# Editing an antibody Fv against TusB

This site on TusB from Enterobacter sp. mixes aromatic and aliphatic side chains with charged ones, spread over loops and helices. A binder must cover the nonpolar surface without paying too dearly for stripping water from the charges beside it.

Target sequence: MLHTLSHSPWHADIEGLLRMLGDGDELLLIQDGVLAAIDGGRFIEILNNAPIKVIALKDDIDARGLAGQISTKIDVVGYTDFVKLAIKHPTQMSW

Starting Fv: VH: QITLKESGPTLVKPTQTLTLTCTFSGFSLSSSNIFVSWIRQPPGKALEWLASIFGEKYKFYNPSLKSRLTVTKDTSKNQVVLTMTNMDPVDTATYYCARDLIRDSAYWGQGTLVTVSS VL: DIQMTQSPSSLSTSVGDRVTITCRASQDIDKQLAWYQQKPGKAPKLLIYDATSLRSGVASRFSGSGSGTDFTFTISSLQPEDVATYFCQQYLYDPYTFGQGTKLEIK

Backbone model:
């Protein structure tokens, strides 16, 4: 399953997201969701301890001026890789 | 109606350990997806964030005070507890607990003044 | 730690005047900035979050603007009940840090 976080992590159901994680699931950060990937921020510690691959959309990072602030443990991808993720997973959940 | 209430000693001697309890009413800590934070304010000075807890295992501490702080959650009593070791007169402050600091659903306790003096 | 530098430290003005308070972060915090009002002996009250979003139940004369490092808090027309100290707070990075406050008084 592909989980997509599009809302600011301060305003999203992060505990619900963590409970719904299954084997082979991936987390895609888009829009304000990219704020969860900030190095030295509160949520990167929560995500790094979750058994899930976390990916962030480059365009949304750049639109917020955050390019130098993203944790190096997070994969940053362009639109082409975003499309591949959407095709790879038969089901998706939005947060 | 959601309320938070800080309780604990109002006078502490230097070197002693402070234990403060935040008791929640109007919602359950076991069923809630929230951050609970401890913040202090020395008289006439800026607020200082001390610690936060999310769930039972995600604990966050101010690095300048980390060696002195422990935050825990007791869901059976609907409480969050802060322990601060080796108290000093400079730690004299009003201590607040709060949920959801920067959300529309933010709630603060009324605060409790803790004086550290011989 | 992110230093929050708030200006002015105090302000005295008249009912009906426009009030402007500024807050500067020592590094880019995007829009992760809150504004609080605190009256003597009371806990802080959240007015604005995400730099510009007004908390439910807060009067529309309060507003916030800015992103990155420079932020502004405005009261469009000062009322007697607005006498308080106002603080900014950043929450992009831990530890959360607060400005020293601006004490607002009426002449």

Numbering runs sequentially along each chain and follows no antibody scheme. All structures and binding outcomes here come from computation, and none is measured. Each variant is made from, and compared with, the best design so far, called the reference.

## Heavy-chain F60L

Computationally, the binder carrying heavy-chain F60L binds comparably to the reference. In CDR-H2, phenylalanine lies against target R42, E45 and I46, whereas leucine reaches only the first two. The full ring appears dispensable, but the edit is not kept.

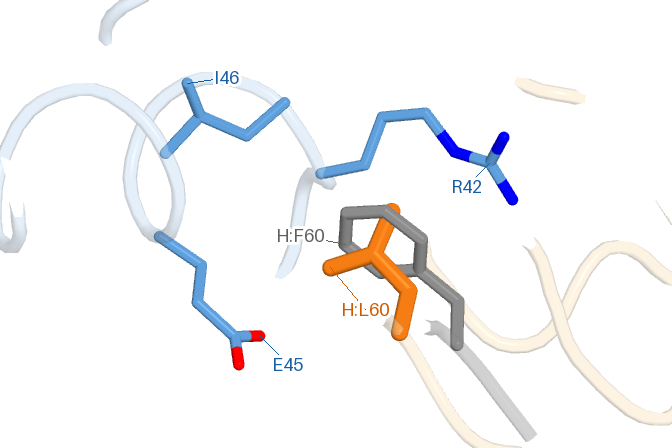
Heavy-chain F60L, with the old side chain gray, the new one orange, and target R42, E45 and I46 blue. These views use one predicted model apiece and draw its polar contacts as dashes; the text follows the consensus of the predictions, so the two can differ.

## Heavy-chain Y58N + light-chain L92I + Y96Q

For this binder, heavy-chain Y58N + light-chain L92I + Y96Q is predicted to be binding-neutral. Heavy-chain N58 in CDR-H2 retains contact with target I46 and adds a hydrogen bond to target N49. In CDR-L3, light-chain I92 still meets target I38, while Q96 gives up tyrosine's hydrogen bonds to target W10 and R42. Gains and losses may cancel, and the reference stands.

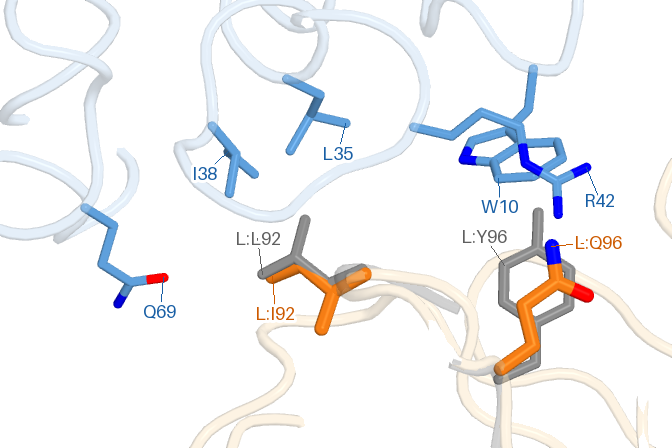
Light-chain L92I + Y96Q with target W10, L35, I38, R42 and Q69.

## Heavy-chain S32Y

There is reason to expect that heavy-chain S32Y makes binding weaker. Both side chains at this CDR-H1 position only graze target E15, so local contacts do not explain the decline. Elsewhere, light-chain D94 loses its packing against target R42. The edit is dropped.

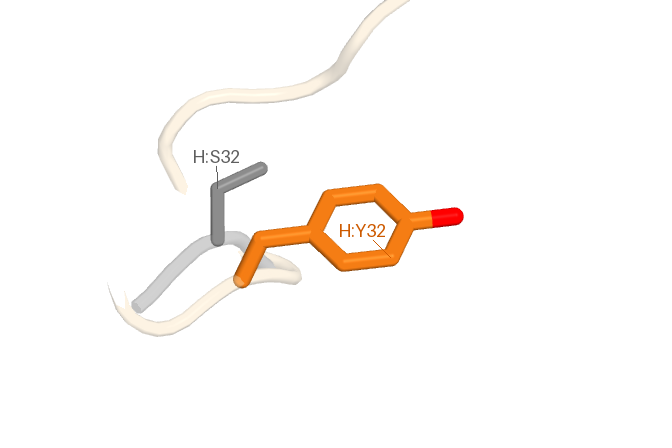
Heavy-chain S32Y, with no target residue near enough to draw.

## Heavy-chain S32Y + Y58L + light-chain D28L

Here heavy-chain S32Y + Y58L + light-chain D28L keeps predicted binding steady. Heavy-chain Y32 makes no lasting contact, and L58 touches target N49 as well as I46. In CDR-L1, light-chain position 28 exchanges a glancing contact with target Q69 for one with target G65. The accompanying edits may offset S32Y, though neither is isolated. None is retained.

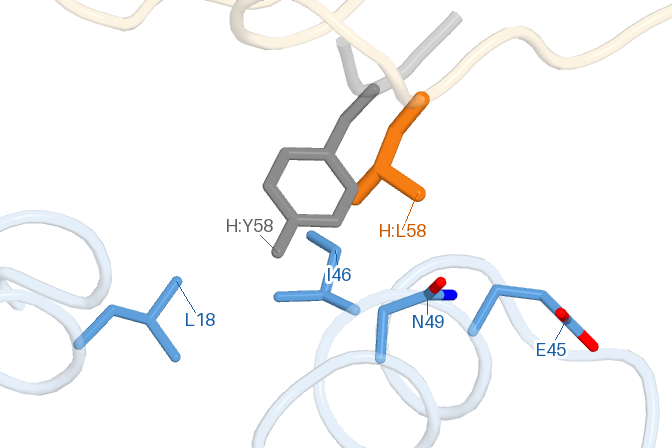
Heavy-chain Y58L with target L18, E45, I46 and N49.

## Light-chain D50Y

Prediction places light-chain D50Y far below the reference. The CDR-L2 aspartate touches and hydrogen-bonds to target H11, while tyrosine abandons both contacts and bonds to target D32. A short carboxylate probably suits the histidine in a way that a bulky phenol cannot. Aspartate stays.

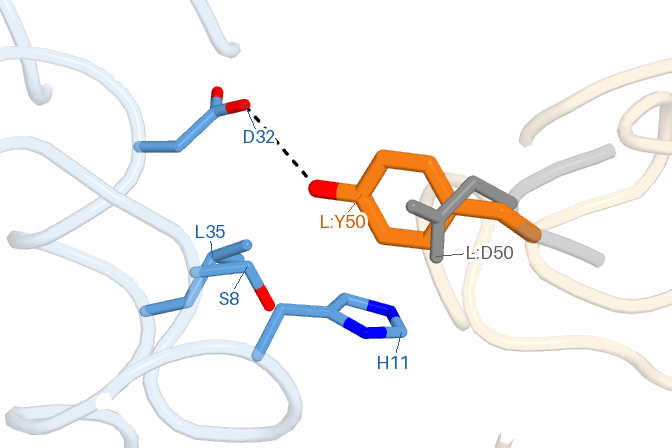
Light-chain D50Y with target S8, H11, D32 and L35.

## Light-chain D94E

Computationally, the binder carrying light-chain D94E binds less favorably than the reference. This CDR-L3 residue keeps its backbone hydrogen bond to target G40 and its salt bridge to target R42. Although heavy-chain D100 also engages that arginine, target W10 loses hydrogen bonds with heavy-chain R103 and light-chain Y96. The extra methylene may shift the neighboring loops, and the edit is discarded.

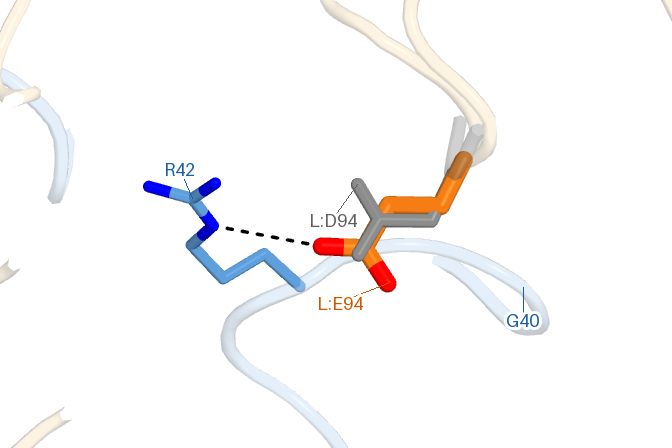
Light-chain D94E with target G40 and R42.

## Heavy-chain F54W + G55L + D100E

For this binder, heavy-chain F54W + G55L + D100E is predicted to help binding slightly. In CDR-H2, tryptophan preserves phenylalanine's contacts with target E15 and I46 and extends to target I14 and L18. Leucine reaches target E15, where glycine has no stable contact. In CDR-H3, the longer glutamate forms a salt bridge with target R42 that the reference's aspartate lacks. Nonpolar burial and charge pairing may both contribute, but their shares are unresolved. This variant becomes the reference.

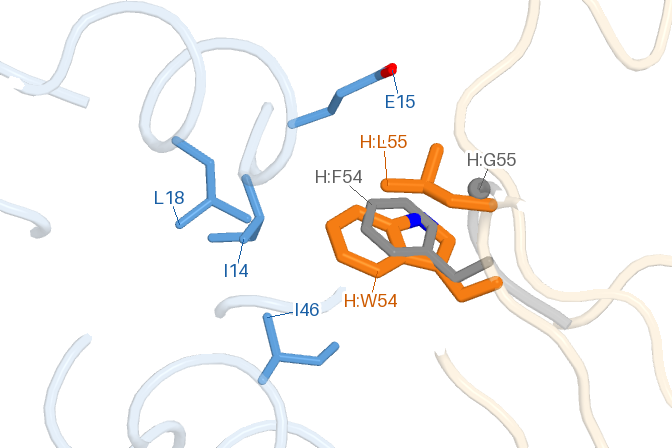
Heavy-chain F54W + G55L with target I14, E15, L18 and I46.

## Heavy-chain F35W + light-chain Y91R + Y96W

There is reason to expect that heavy-chain F35W + light-chain Y91R + Y96W weakens binding. Heavy-chain W35 in CDR-H1 adds target W10 to its contacts with target R42, F43 and I46. In CDR-L3, however, light-chain R91 scarcely reaches target W10, and light-chain W96 replaces a hydrogen bond to it with packing. The heavy-chain E100 salt bridge also disappears. No single edit can be blamed, and all are dropped.

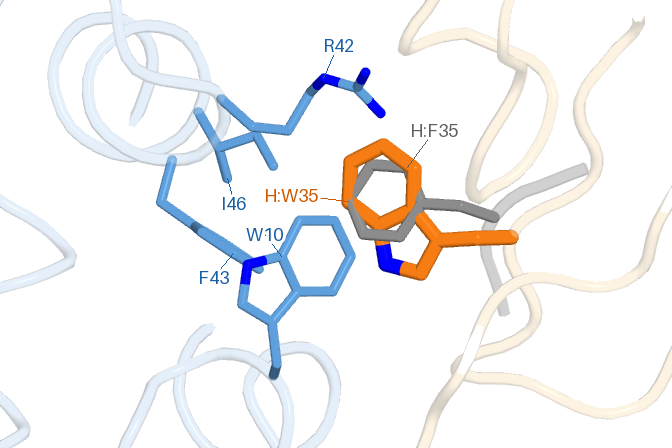
Heavy-chain F35W with target W10, R42, F43 and I46.

## Heavy-chain E100Q + light-chain D50T + D94Y

Here heavy-chain E100Q + light-chain D50T + D94Y sharply lowers predicted binding. The edits remove the carboxylates that pair with target R42 and H11, a plausible cause. The variant has no reliable modelled placement, so its new contacts cannot be interpreted. The reference is unchanged.

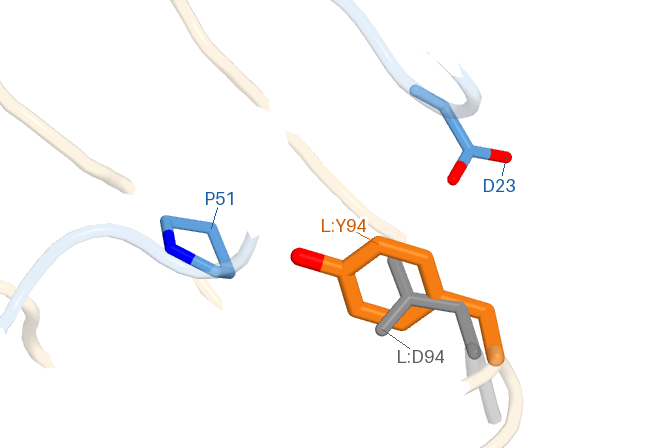
Light-chain D94Y with target D23 and P51, the old binder superimposed on the new pose.

## Light-chain Y91L

Prediction puts light-chain Y91L far beneath the reference. Tyrosine rests against target W10, which leucine only brushes. Arginine also lets go of that indole, suggesting that a broad aromatic side chain matters here. Tyrosine remains.

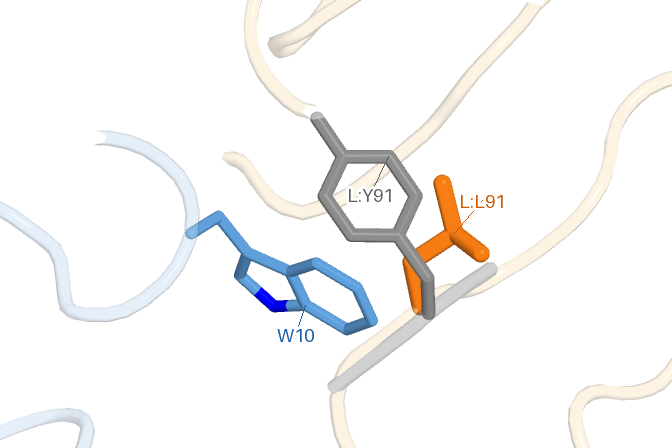
Light-chain Y91L with target W10.

## Heavy-chain N33D + F60Y + light-chain Y96L

Computationally, heavy-chain N33D + F60Y + light-chain Y96L binds about as well as the reference. In CDR-H1, heavy-chain D33 loses asparagine's hydrogen bond to target D13 and sits against the like-charged target E15. Heavy-chain Y60 bonds to the target R42 backbone but leaves target E45 and I46. Light-chain L96 loses the bond to target W10 and most contact with target R42. The combination is not adopted.

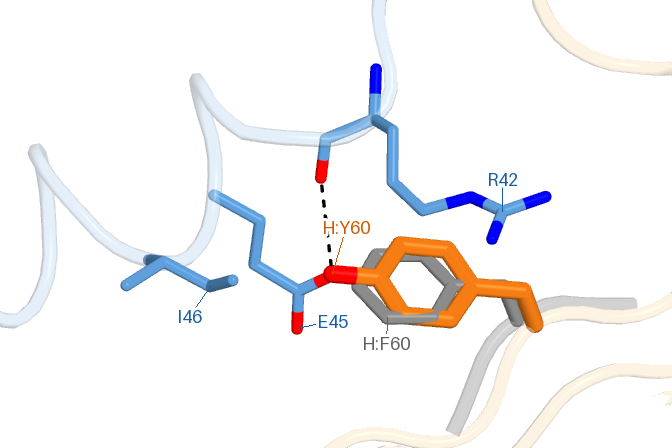
Heavy-chain F60Y with target R42, E45 and I46.

## Heavy-chain L55M

For this binder, heavy-chain L55M is modelled as binding-neutral. Both side chains lie against target E15, and their similar size and hydrophobicity probably make them interchangeable. Leucine is retained.

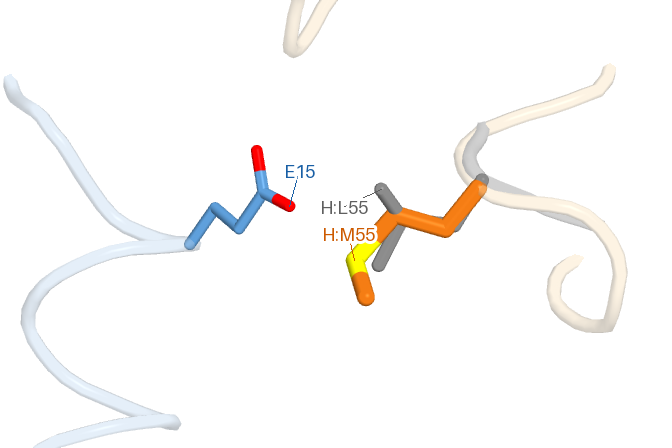
Heavy-chain L55M with target E15.

## Heavy-chain W54H

There is reason to expect that heavy-chain W54H makes binding much weaker. Tryptophan spans target I14, E15, L18 and I46, whereas histidine only skims target E15 and I46. The smaller, more polar ring probably leaves this largely aliphatic patch poorly covered. Tryptophan stays.

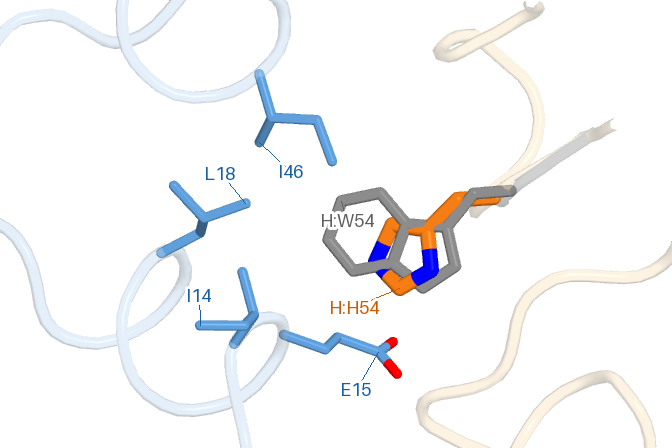
Heavy-chain W54H with target I14, E15, L18 and I46.

## Heavy-chain N33D

Here heavy-chain N33D alone raises predicted binding. Aspartate keeps the contact with target E15, loses the hydrogen bond to target D13, and brings negative charge near both. These contacts suggest repulsion and do not explain the gain, which the accompanying edits may mask in the earlier combination. This variant becomes the reference.

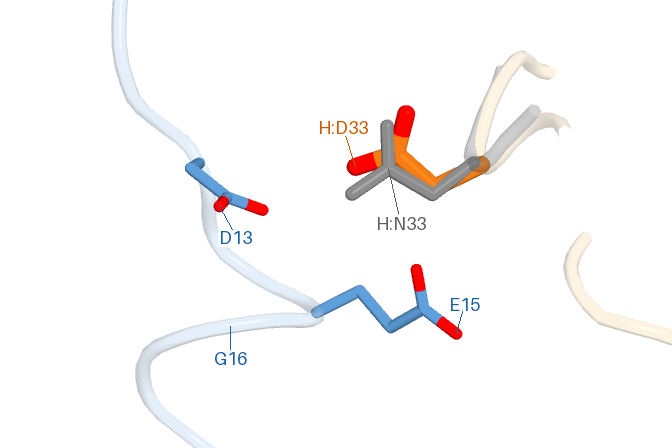
Heavy-chain N33D with target D13, E15 and G16.

## Heavy-chain I102W

Prediction places heavy-chain I102W level with the reference. Both CDR-H3 side chains contact target W10, and tryptophan adds a hydrogen bond to its backbone. The extra bulk and bond bring no evident benefit, so isoleucine remains.

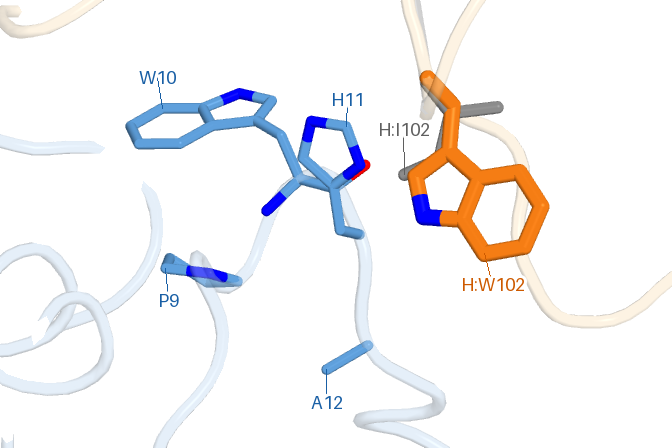
Heavy-chain I102W with target P9, W10, H11 and A12.

## Light-chain D30N

Computationally, the binder carrying light-chain D30N binds slightly more favorably than the reference. This CDR-L1 position touches target L35 before and after, so contacts alone give no explanation. A neutral amide may be cheaper to bury beside leucine than a carboxylate. The edit is carried forward.

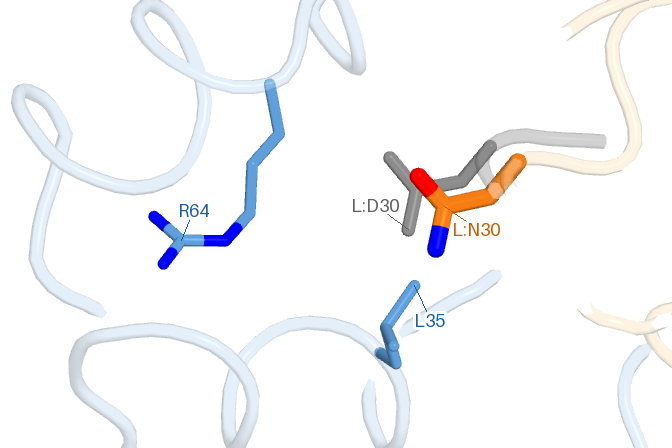
Light-chain D30N with target L35 and R64.

## Heavy-chain N33D + F54W + G55L + D100E + light-chain D30N

The best design overall carries these edits. It is predicted to bind far better than the starting Fv, and its interface is modelled with confidence.

Final Fv: VH: QITLKESGPTLVKPTQTLTLTCTFSGFSLSSSDIFVSWIRQPPGKALEWLASIWLEKYKFYNPSLKSRLTVTKDTSKNQVVLTMTNMDPVDTATYYCARELIRDSAYWGQGTLVTVSS VL: DIQMTQSPSSLSTSVGDRVTITCRASQDINKQLAWYQQKPGKAPKLLIYDATSLRSGVASRFSGSGSGTDFTFTISSLQPEDVATYFCQQYLYDPYTFGQGTKLEIK

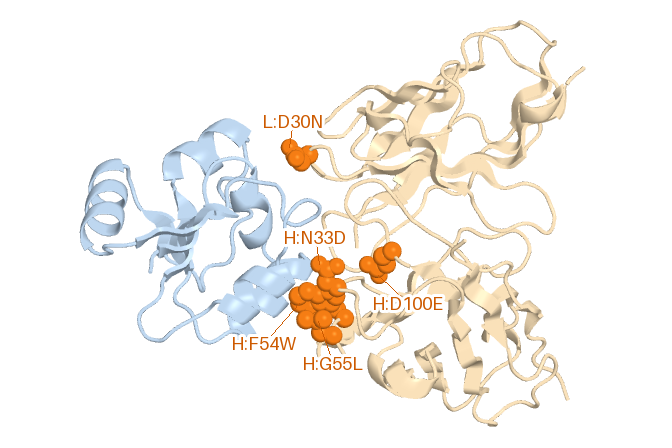
The whole final complex, with the target pale blue, the binder pale orange, and side chains that differ from the start as orange spheres.

## What TusB asks of a binder

The predictions favor large aromatics at two positions: heavy-chain W54 across target I14, L18 and I46, and light-chain Y91 against target W10. They also favor well-placed carboxylates, with light-chain D50 at target H11 and light-chain D94 at target R42. Heavy-chain E100 shares that arginine, although its own contribution is not isolated. Aspartate is preferred at heavy-chain 33, for unclear reasons, and asparagine slightly at light-chain 30. Heavy-chain 55, 60 and 102 tolerate the other hydrophobic side chains tried.

The predictions disfavor a small polar ring at heavy-chain 54, loss of the ring at light-chain 91, tyrosine at light-chain 50 or on its own at heavy-chain 32, and a longer acid at light-chain 94.